# A nanobody against a Treponema VapC toxin

The site on this Treponema VapC family toxin, from a type II toxin-antitoxin system, posed a problem of mixed chemistry. Nonpolar helical surface lay among lysines, acidic side chains and exposed loop backbone. A binder had to cover the greasy parts without burying polar groups that lacked partners.

Target sequence: MNIVLDASAAIEMALNMKHASLFKEICANADCIFAPDIYPSEITNVFWKYRNFSSLDTTICEKGIEYCIELIDDFIHTKLLCNKAYKESIKYRHPVYDMFYLIVAQKYNAKLLTRDKKLAKISAEMNIEVISY

Starting nanobody sequence: QVQLQESGGGLVQAGGSLRLSCTYSGQTFLIFSMGWFRQAPGKERETVATIIILRGRTQYADAVKGRFTISRDNAKDTVYLEMNSLKPEDTAVYYCASGFLRYLSSSTANWGQGTQVTVSS

Modelled complex:
């Protein structure tokens, strides 16, 4: 089973939050875990917000970023996906950044792991299997 | 924040077996991978075996393939090295380490204190 992992699910695991064990079990049984190459930037920005707005320790943030990046087996270059991501973003009225995750899921016949309810809904509409808690 | 304790070393005759244990504690959510390393007198520390804790994937040095097995018991927070068909050249201090796979052999990993394995001919 192939998986596309989004930032929300990755952070759930890195910080051992309420649903971390469920996502970890799915990742443990995955053949390959994919993400678009914007994922490291998105992860880094989330931990910057945790440090600046929630006073999370900077060493924990640095290790959390590394953990999230190490979860991914293959980062997919978005350079060749921009036209499709733009068209899907208009069609579904949803930001382009999230469309990269869905396009990668289609390309690799992967299930999407996410905590983002909007992304999960659009995933289902595109016939992409989604695992969300 | 992660603490490692090795055990199971000792003296064994060539052809014999030993099982090393490494118990880890502390902030275990930061543990991505674990490994066994060894250092013989006058030699640099070398990788023996590694395991990704979440996914159970293992890698072995060529010198130990087929003879050594790394495994984990997540219920006991312990990683094992089963060493079979031991040779005198396996004589070394064996260390466990925790960290990210890319940095597991580096000074930034968390290292145990080491356990001596001596294989007599």
């Amino acid at each position: 089973m192939n998986i596309v992992l989004d930032a929300s699910a990755a952070i759930e695991m890195a910080l051992n939050m309420k649903h971390a064990s469920l996502f970890k079990e799915i990742c443990a049984n995955a053949d390959c875990i994919f993400a678009p190459d914007i994922y490291p930037s998105e992860i880094t920005n989330v931990f910057w917000k945790y440090r600046n707005f929630s006073s999370l320790d900077t060493t924990i943030c640095e290790k959390g970023i590394e953990y999230c990046i190490e979860l991914i087996d293959d980062f997919i270059h978005t350079k060749l996906l921009c036209n499709k991501a733009y068209k899907e973003s208009i069609k579904y009225r949803h930001p382009v950044y999230d469309m990269f995750y869905l396009i990668v899921a289609q390309k690799y016949n992967a299930k999407l792991l996410t905590r983002d309810k909007k992304l999960a809904k659009i995933s289902a509409e595109m016939n992409i299997e989604v695992i969300s808690y | 924040q992660v603490q490692l304790q090795e055990s199971g070393g000792g003296l064994v005759q060539a052809g014999g077996s030993l099982r090393l244990s490494c118990t880890y504690s502390g902030q275990t959510f930061l543990i991505f991978s674990m490994g066994w390393f060894r250092q013989a007198p006058g030699k640099e520390r070398e990788t023996v075996a590694t395991i990704i804790i979440l996914r159970g994937r293992t890698q072995y040095a060529d010198a130990v393939k087929g003879r050594f097995t790394i495994s984990r018991d997540n219920a006991k927070d312990t990683v094992y090295l089963e060493m079979n068909s031991l040779k005198p050249e396996d004589t070394a201090v064996y260390y466990c380490a925790s960290g990210f796979l890319r940095y597991l052999s580096s000074s930034t990993a968390n290292w145990g204190q080491g356990t001596q394995v001596t294989v007599s001919s």

Numbering runs sequentially along each chain, without an antibody scheme. All structures and binding effects here were inferred by computation, not observed in experiments.

At the start, the binder's CDR1 loop placed L30 against target K63 and F32 against target Y67 and E70. In CDR2, L54 met target K24, while R55 and R57 reached the target loop at A30 and D31. CDR3 set F100 against target E66 and Y67, and R102 paired with target E66 and E70. Each variant was made from the best design up to that point, called the parent, and compared with it. Substituted positions always belong to the binder.

## The three loops and the helical face

The first variant changed F to S at position 29, R to S at position 57 and L to G at position 101. Computed binding went up, and this became the parent. Binder F29 had only grazed the target, and S57 gave up a hydrogen bond to the backbone of target D31. Meanwhile, binder L30 gained contact with target A14 and G64, and R102 lost its salt bridge to target E66 but bonded to the E70 backbone. Smaller side chains may have let the loops reseat, though no single substitution could be credited.

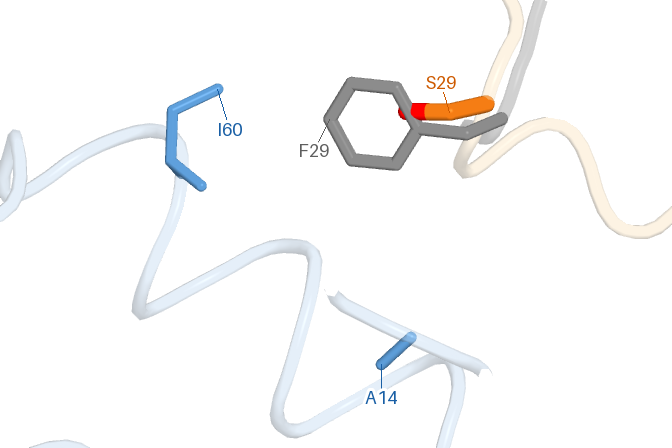
F to S at position 29 near target A14 and I60, with the old side chain gray, the new one orange and target residues blue. Only one of the repeated predictions is pictured each time, with dashes for its possible hydrogen bonds; some don't hold up in repeat predictions, and the text doesn't count them.

Next came S to M at position 29, R to M at position 55 and F to R at position 100, with a large predicted loss. No reliable binding arrangement emerged. Binder R55 had hydrogen-bonded to the backbone of target A30, rested on I33 and formed a salt bridge with D73. Methionine could supply neither polar interaction, and R100 would have brought positive charge near target K63.

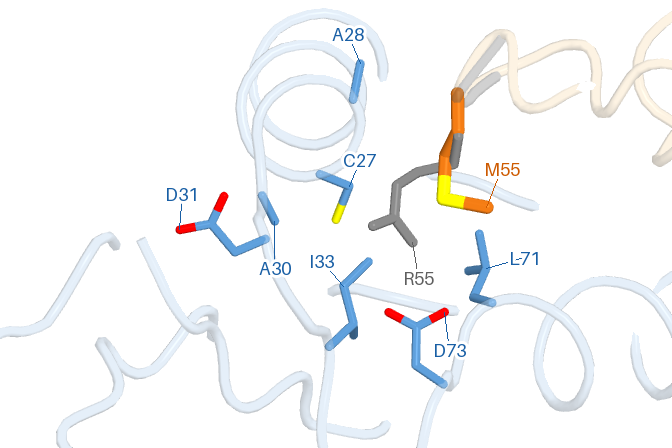
R to M at position 55, overlaid on the parent's pose, with target A30, I33 and D73.

Changing S to G at position 29 and F to L at position 32 ranked worse, and the binder's placement became uncertain. The ring of binder F32 had lain against target Y67, E70 and L71. Leucine kept the nonpolar character but perhaps covered this patch less well, while glycine may have loosened the loop.

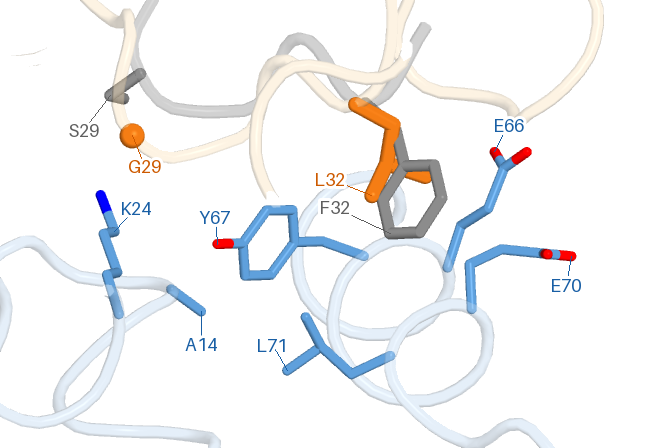
F to L at position 32 and S to G at position 29, with target A14, Y67, E70 and L71.

R to T at position 55 with F to D at position 100 was predicted to diminish binding sharply. The complex could not be modelled with confidence. Threonine lacked the reach and charge to pair with target D73, and aspartate, although potentially suited to target K63, would also have sat near acidic E66.

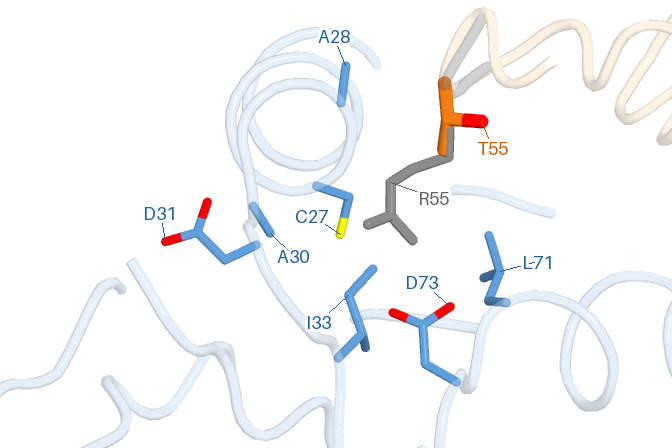
R to T at position 55, overlaid on the parent's pose, near target A30, I33 and D73.

A variant with L to E at position 30 and F to N at position 100 was far inferior by the score and had no dependable pose. Binder L30 had nestled among target A14, I60, K63, G64 and Y67. Burying a carboxylate in this mostly nonpolar hollow would plausibly cost more than the nearby lysine could repay.

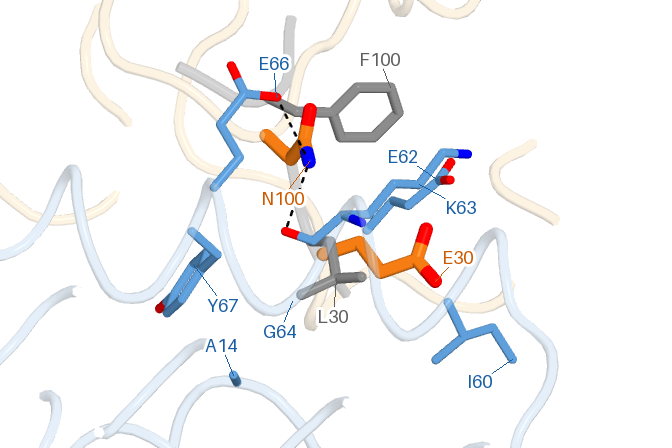
L to E at position 30 and F to N at position 100, with target A14, I60, K63, E66 and Y67.

## CDR2, CDR3 and the edges of the patch

With L to V at position 54 and F to V at position 100, computed binding went down. Binder L54 had leaned on target K24, whereas the shorter valine only brushed it and its surroundings. V100 touched target K63 and E66, but binder L30 lost contact with target G64. The fit seemed looser.

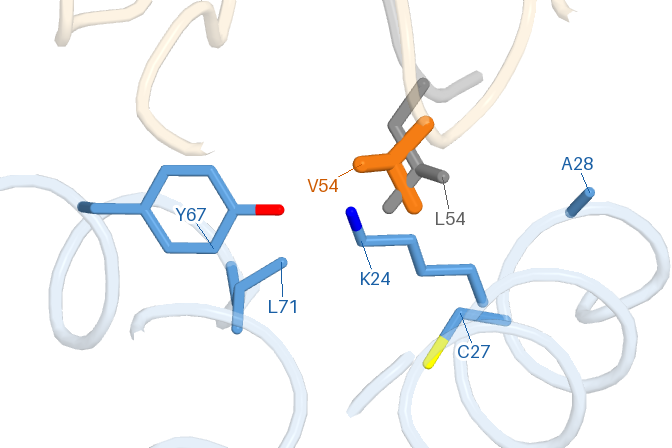
L to V at position 54, with target K24, C27, A28, Y67 and L71.

L to F at position 54 and R to N at position 102 together ranked much worse, leaving the pose unresolved. Binder R102 had hydrogen-bonded to the backbone of target E70 and I72 and formed salt bridges with E70 and D73. Short, neutral asparagine was unlikely to reproduce that network.

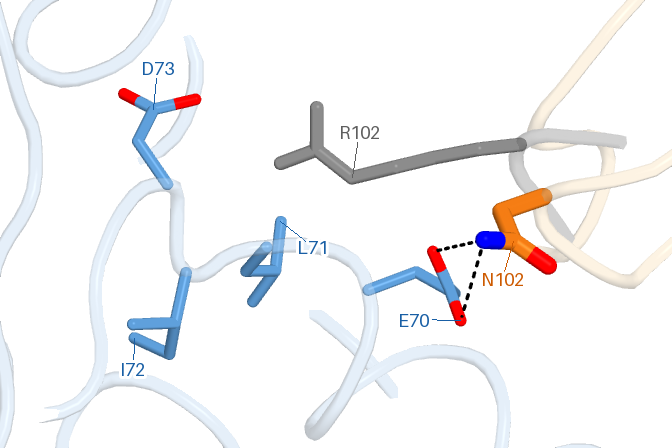
R to N at position 102, with target E70, L71, I72 and D73.

Combining F to Y at position 32, R to A at position 55 and G to R at position 101 brought a steep predicted loss. No trustworthy complex resulted. Alanine removed the charge that had paired with target D73, tyrosine added a hydroxyl at a largely nonpolar contact, and arginine needed room where glycine had skimmed target E66 and E70. Any of these could have mattered.

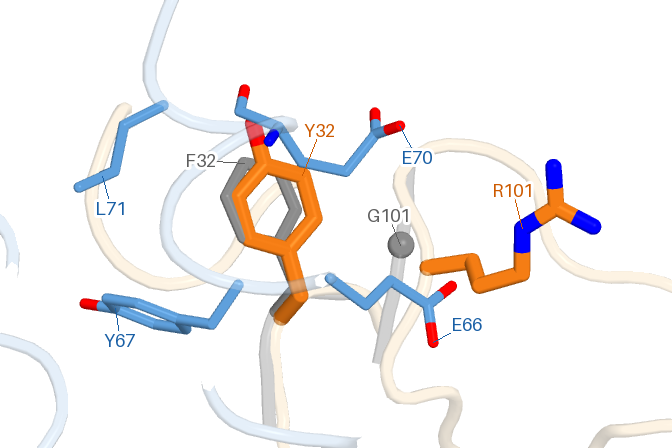
G to R at position 101 and F to Y at position 32, overlaid on the parent's pose, with target E66, Y67, E70 and L71.

S to D at position 29 with R to N at position 55 was inferior by the score. The binder shifted, and N55 hydrogen-bonded to target A28 and N29 in place of the arginine's links to A30 and D73. Binder D29 made a backbone hydrogen bond with target K24, but L30 left target K63 and G64, and F32 left Y67. The new contacts apparently did not compensate.

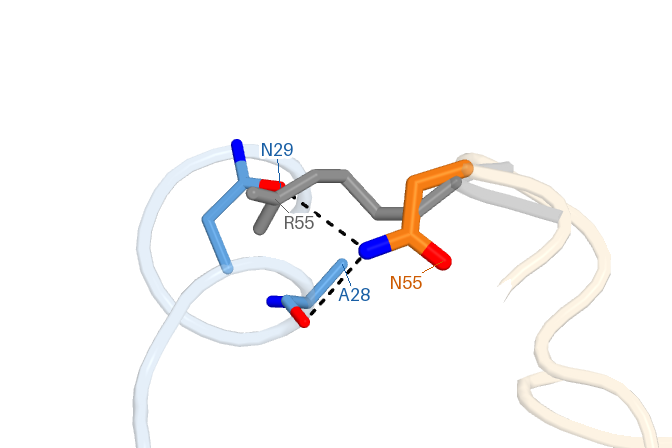
R to N at position 55, with the parent overlaid on the new pose, beside target A28 and N29.

Three substitutions, L to I at position 54, R to D at position 55 and F to Y at position 100, were predicted to diminish binding. The resulting pose was too uncertain to interpret. Charge reversal was a reasonable suspect, since aspartate would face target D73 where arginine had formed a salt bridge.

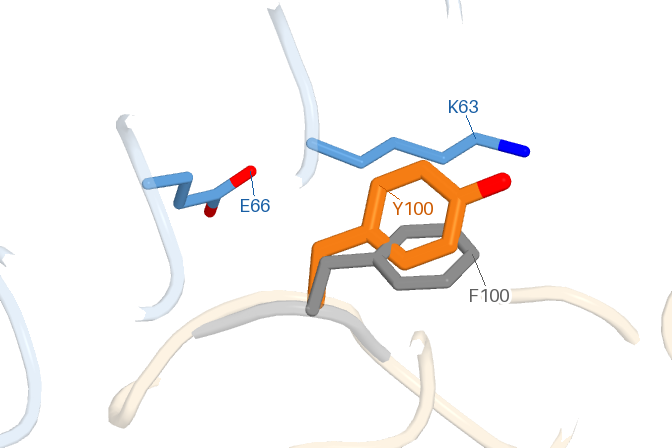
F to Y at position 100, overlaid on the parent's pose, near target K63 and E66.

L to F at position 54 returned, now with G to A at position 101, and ranked worse. Binder F54 traded target K24 for C27, I33 and L71, and A101 pressed against target E70. These added nonpolar contacts did not explain the loss. The earlier F54 variant had fallen further, which suggested that replacing binder R102 had been costly.

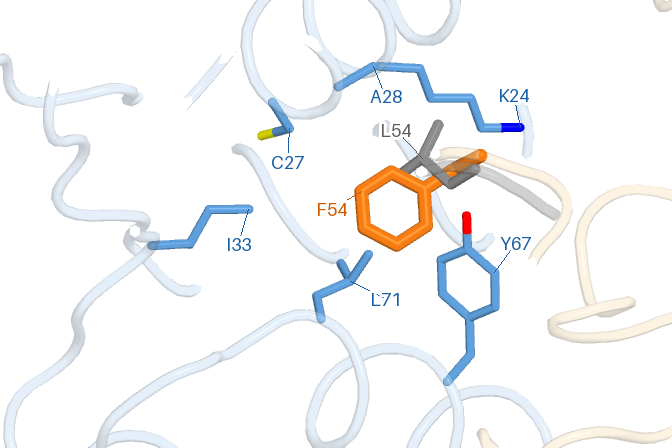
L to F at position 54, with target K24, C27, I33 and L71.

## The helix around target K63 and the neighbouring loops

F to N at position 100 and N to E at position 110 gave a predicted gain and were carried forward. Binder N100 touched target E66 as well as K63. Position 110, previously without a lasting contact, now formed a salt bridge with target K63, and binder S29 hydrogen-bonded to the backbone of target A14. Polar side chains plausibly suited this charged edge. The result also pointed to E30 as the likelier culprit in the earlier N100 variant.

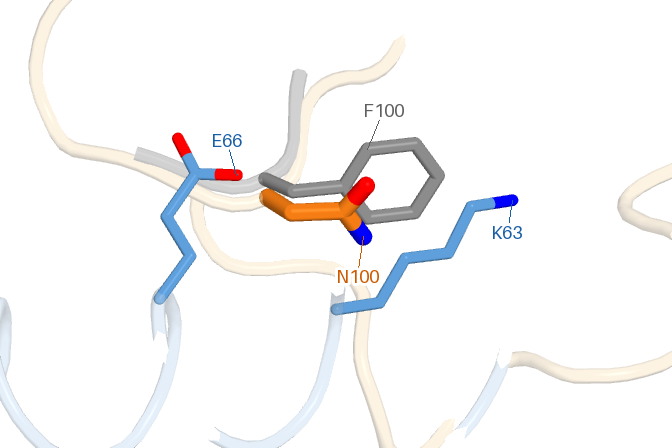
F to N at position 100, beside target K63 and E66.

Computed binding fell steeply with R to L at position 55 and G to K at position 101, and no convincing pose remained. Leucine could not replace the arginine's bonds to the backbone of target A30 and D31 or its pairing with D73. Lysine's attraction to nearby target glutamates, if any, was not enough.

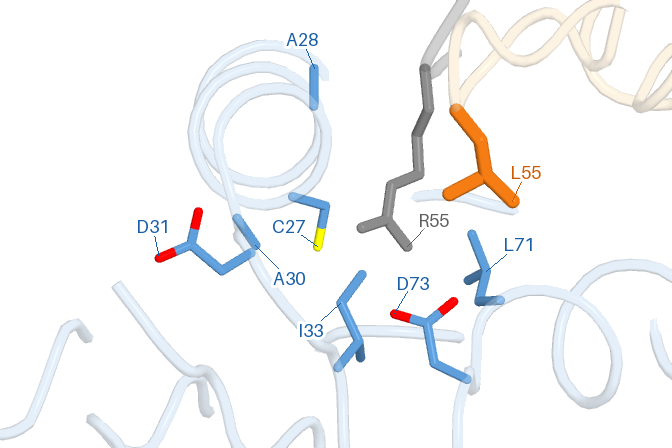
R to L at position 55, overlaid on the parent's pose, with target A30, D31, I33 and D73.

L to M at position 30 with F to R at position 32 ranked far worse. Binder M30 stayed in the hollow by target A14 and K63. R32 hydrogen-bonded to the backbone of target E70 but abandoned the ring's contacts with Y67 and L71, and binder R102 lost its hydrogen bonds to target E70. The new arginine seemed to have displaced the old one while leaving nonpolar surface uncovered.

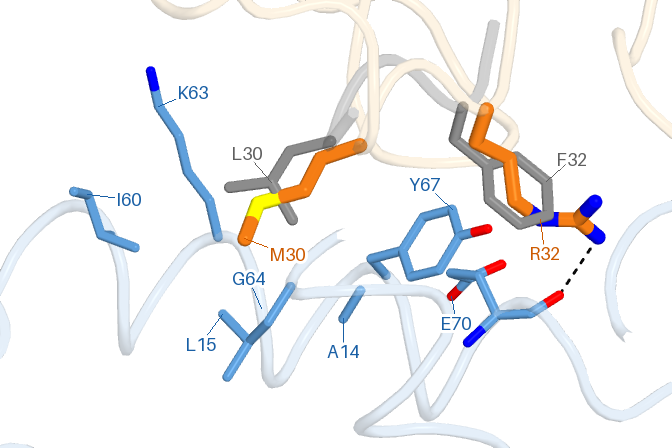
L to M at position 30 and F to R at position 32, with target A14, K63, Y67 and E70.

L to M at position 30, this time with S to D at position 105, was superior by the score and became the parent. Binder M30 kept leucine's contacts with target A14, K63 and Y67 and also reached I60, while S29 gained a backbone hydrogen bond with target K24. D105 stayed clear of the target. Flexible methionine may have filled the hollow better, and R32 now looked responsible for the preceding loss.

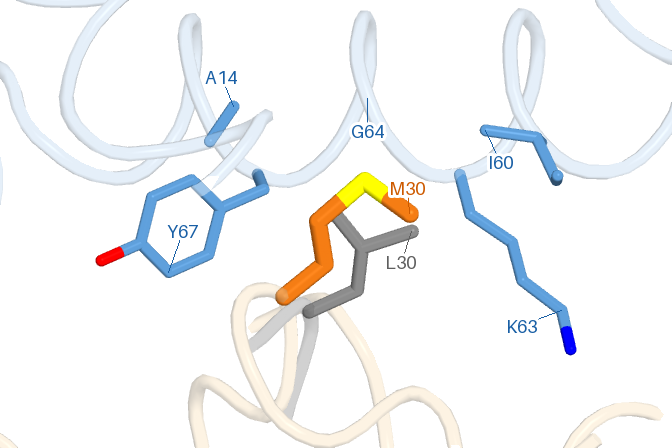
L to M at position 30, with target A14, I60, K63, G64 and Y67.

## CDR2 and the positions around the contact surface

F to R at position 32, I to M at position 53 and S to P at position 106 produced a large predicted loss, without a credible pose. Neither binder I53 nor S106 had held a persistent contact, so suspicion fell on removing the ring from target Y67 and L71.

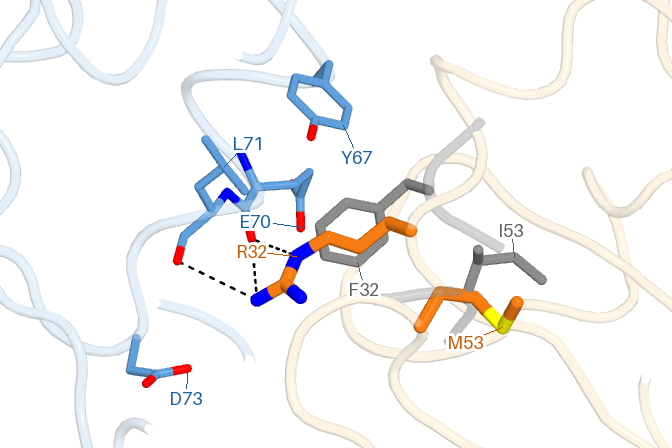
F to R at position 32 and I to M at position 53, with target Y67, E70, L71 and D73.

I to D at position 52, joined by I to M at position 53 and S to P at position 106, was predicted to boost binding, and all three were kept. None touched the target consistently. Binder L54 gained contact with target C27, and R55 gained A28 while releasing D31 and I33. An indirect effect on loop shape was possible, but the contacts left the gain unexplained.

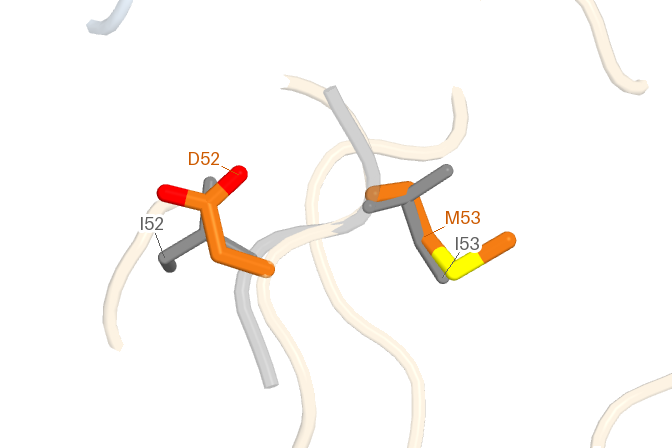
I to D at position 52 and I to M at position 53, with no target residue close enough to draw.

L to M at position 54, G to D at position 101 and E to G at position 110 sent computed binding far down. The binder's placement was unreliable. Glycine removed the salt bridge to target K63, aspartate would have approached acidic target E66 and E70, and methionine may have disturbed leucine's fit against target K24, C27 and A28.

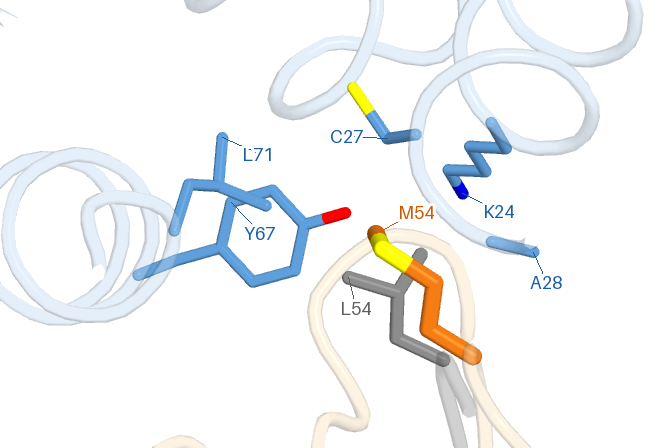
L to M at position 54, with target K24, C27, A28, Y67 and L71.

## What the target asks of a binder

The best design was the variant that introduced D52, M53 and P106, and it inherited S29, M30, S57, N100, G101, D105 and E110. It ranked far better than the start, and its interface was predicted with confidence.

Final nanobody sequence: QVQLQESGGGLVQAGGSLRLSCTYSGQTSMIFSMGWFRQAPGKERETVATIDMLRGSTQYADAVKGRFTISRDNAKDTVYLEMNSLKPEDTAVYYCASGNGRYLDPSTAEWGQGTQVTVSS

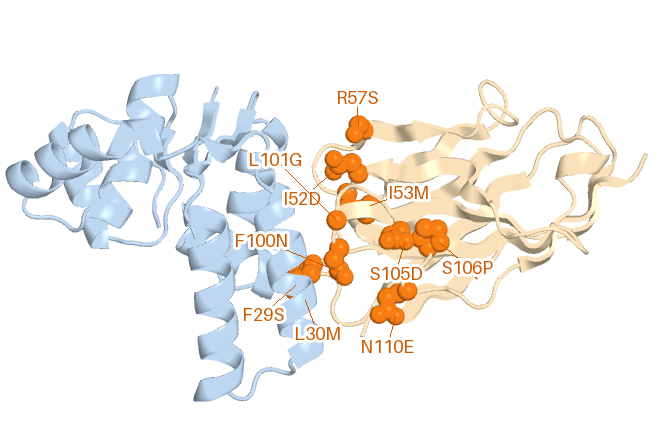
The whole final complex, with the target pale blue, the binder pale orange and side chains that differ from the start as orange spheres.

Because substitutions always came in groups, preferences at single positions remained inferences. The predictions favored a nonpolar core: methionine or leucine at binder position 30 in the hollow between target A14, I60 and Y67, phenylalanine at 32 against target Y67 and L71, and leucine at 54 against target K24, C27 and A28.

Around that core, they favored arginines at binder positions 55 and 102, each able to bond to target backbone while pairing with target D73. Glutamate at 110, together with asparagine at 100, suited the edge at target K63. Small residues were favored at 29, where serine hydrogen-bonded to the target, and at 101, where every variant replacing glycine ranked worse. The predictions argued against putting charge at positions 30 or 32, removing either arginine, or crowding position 101.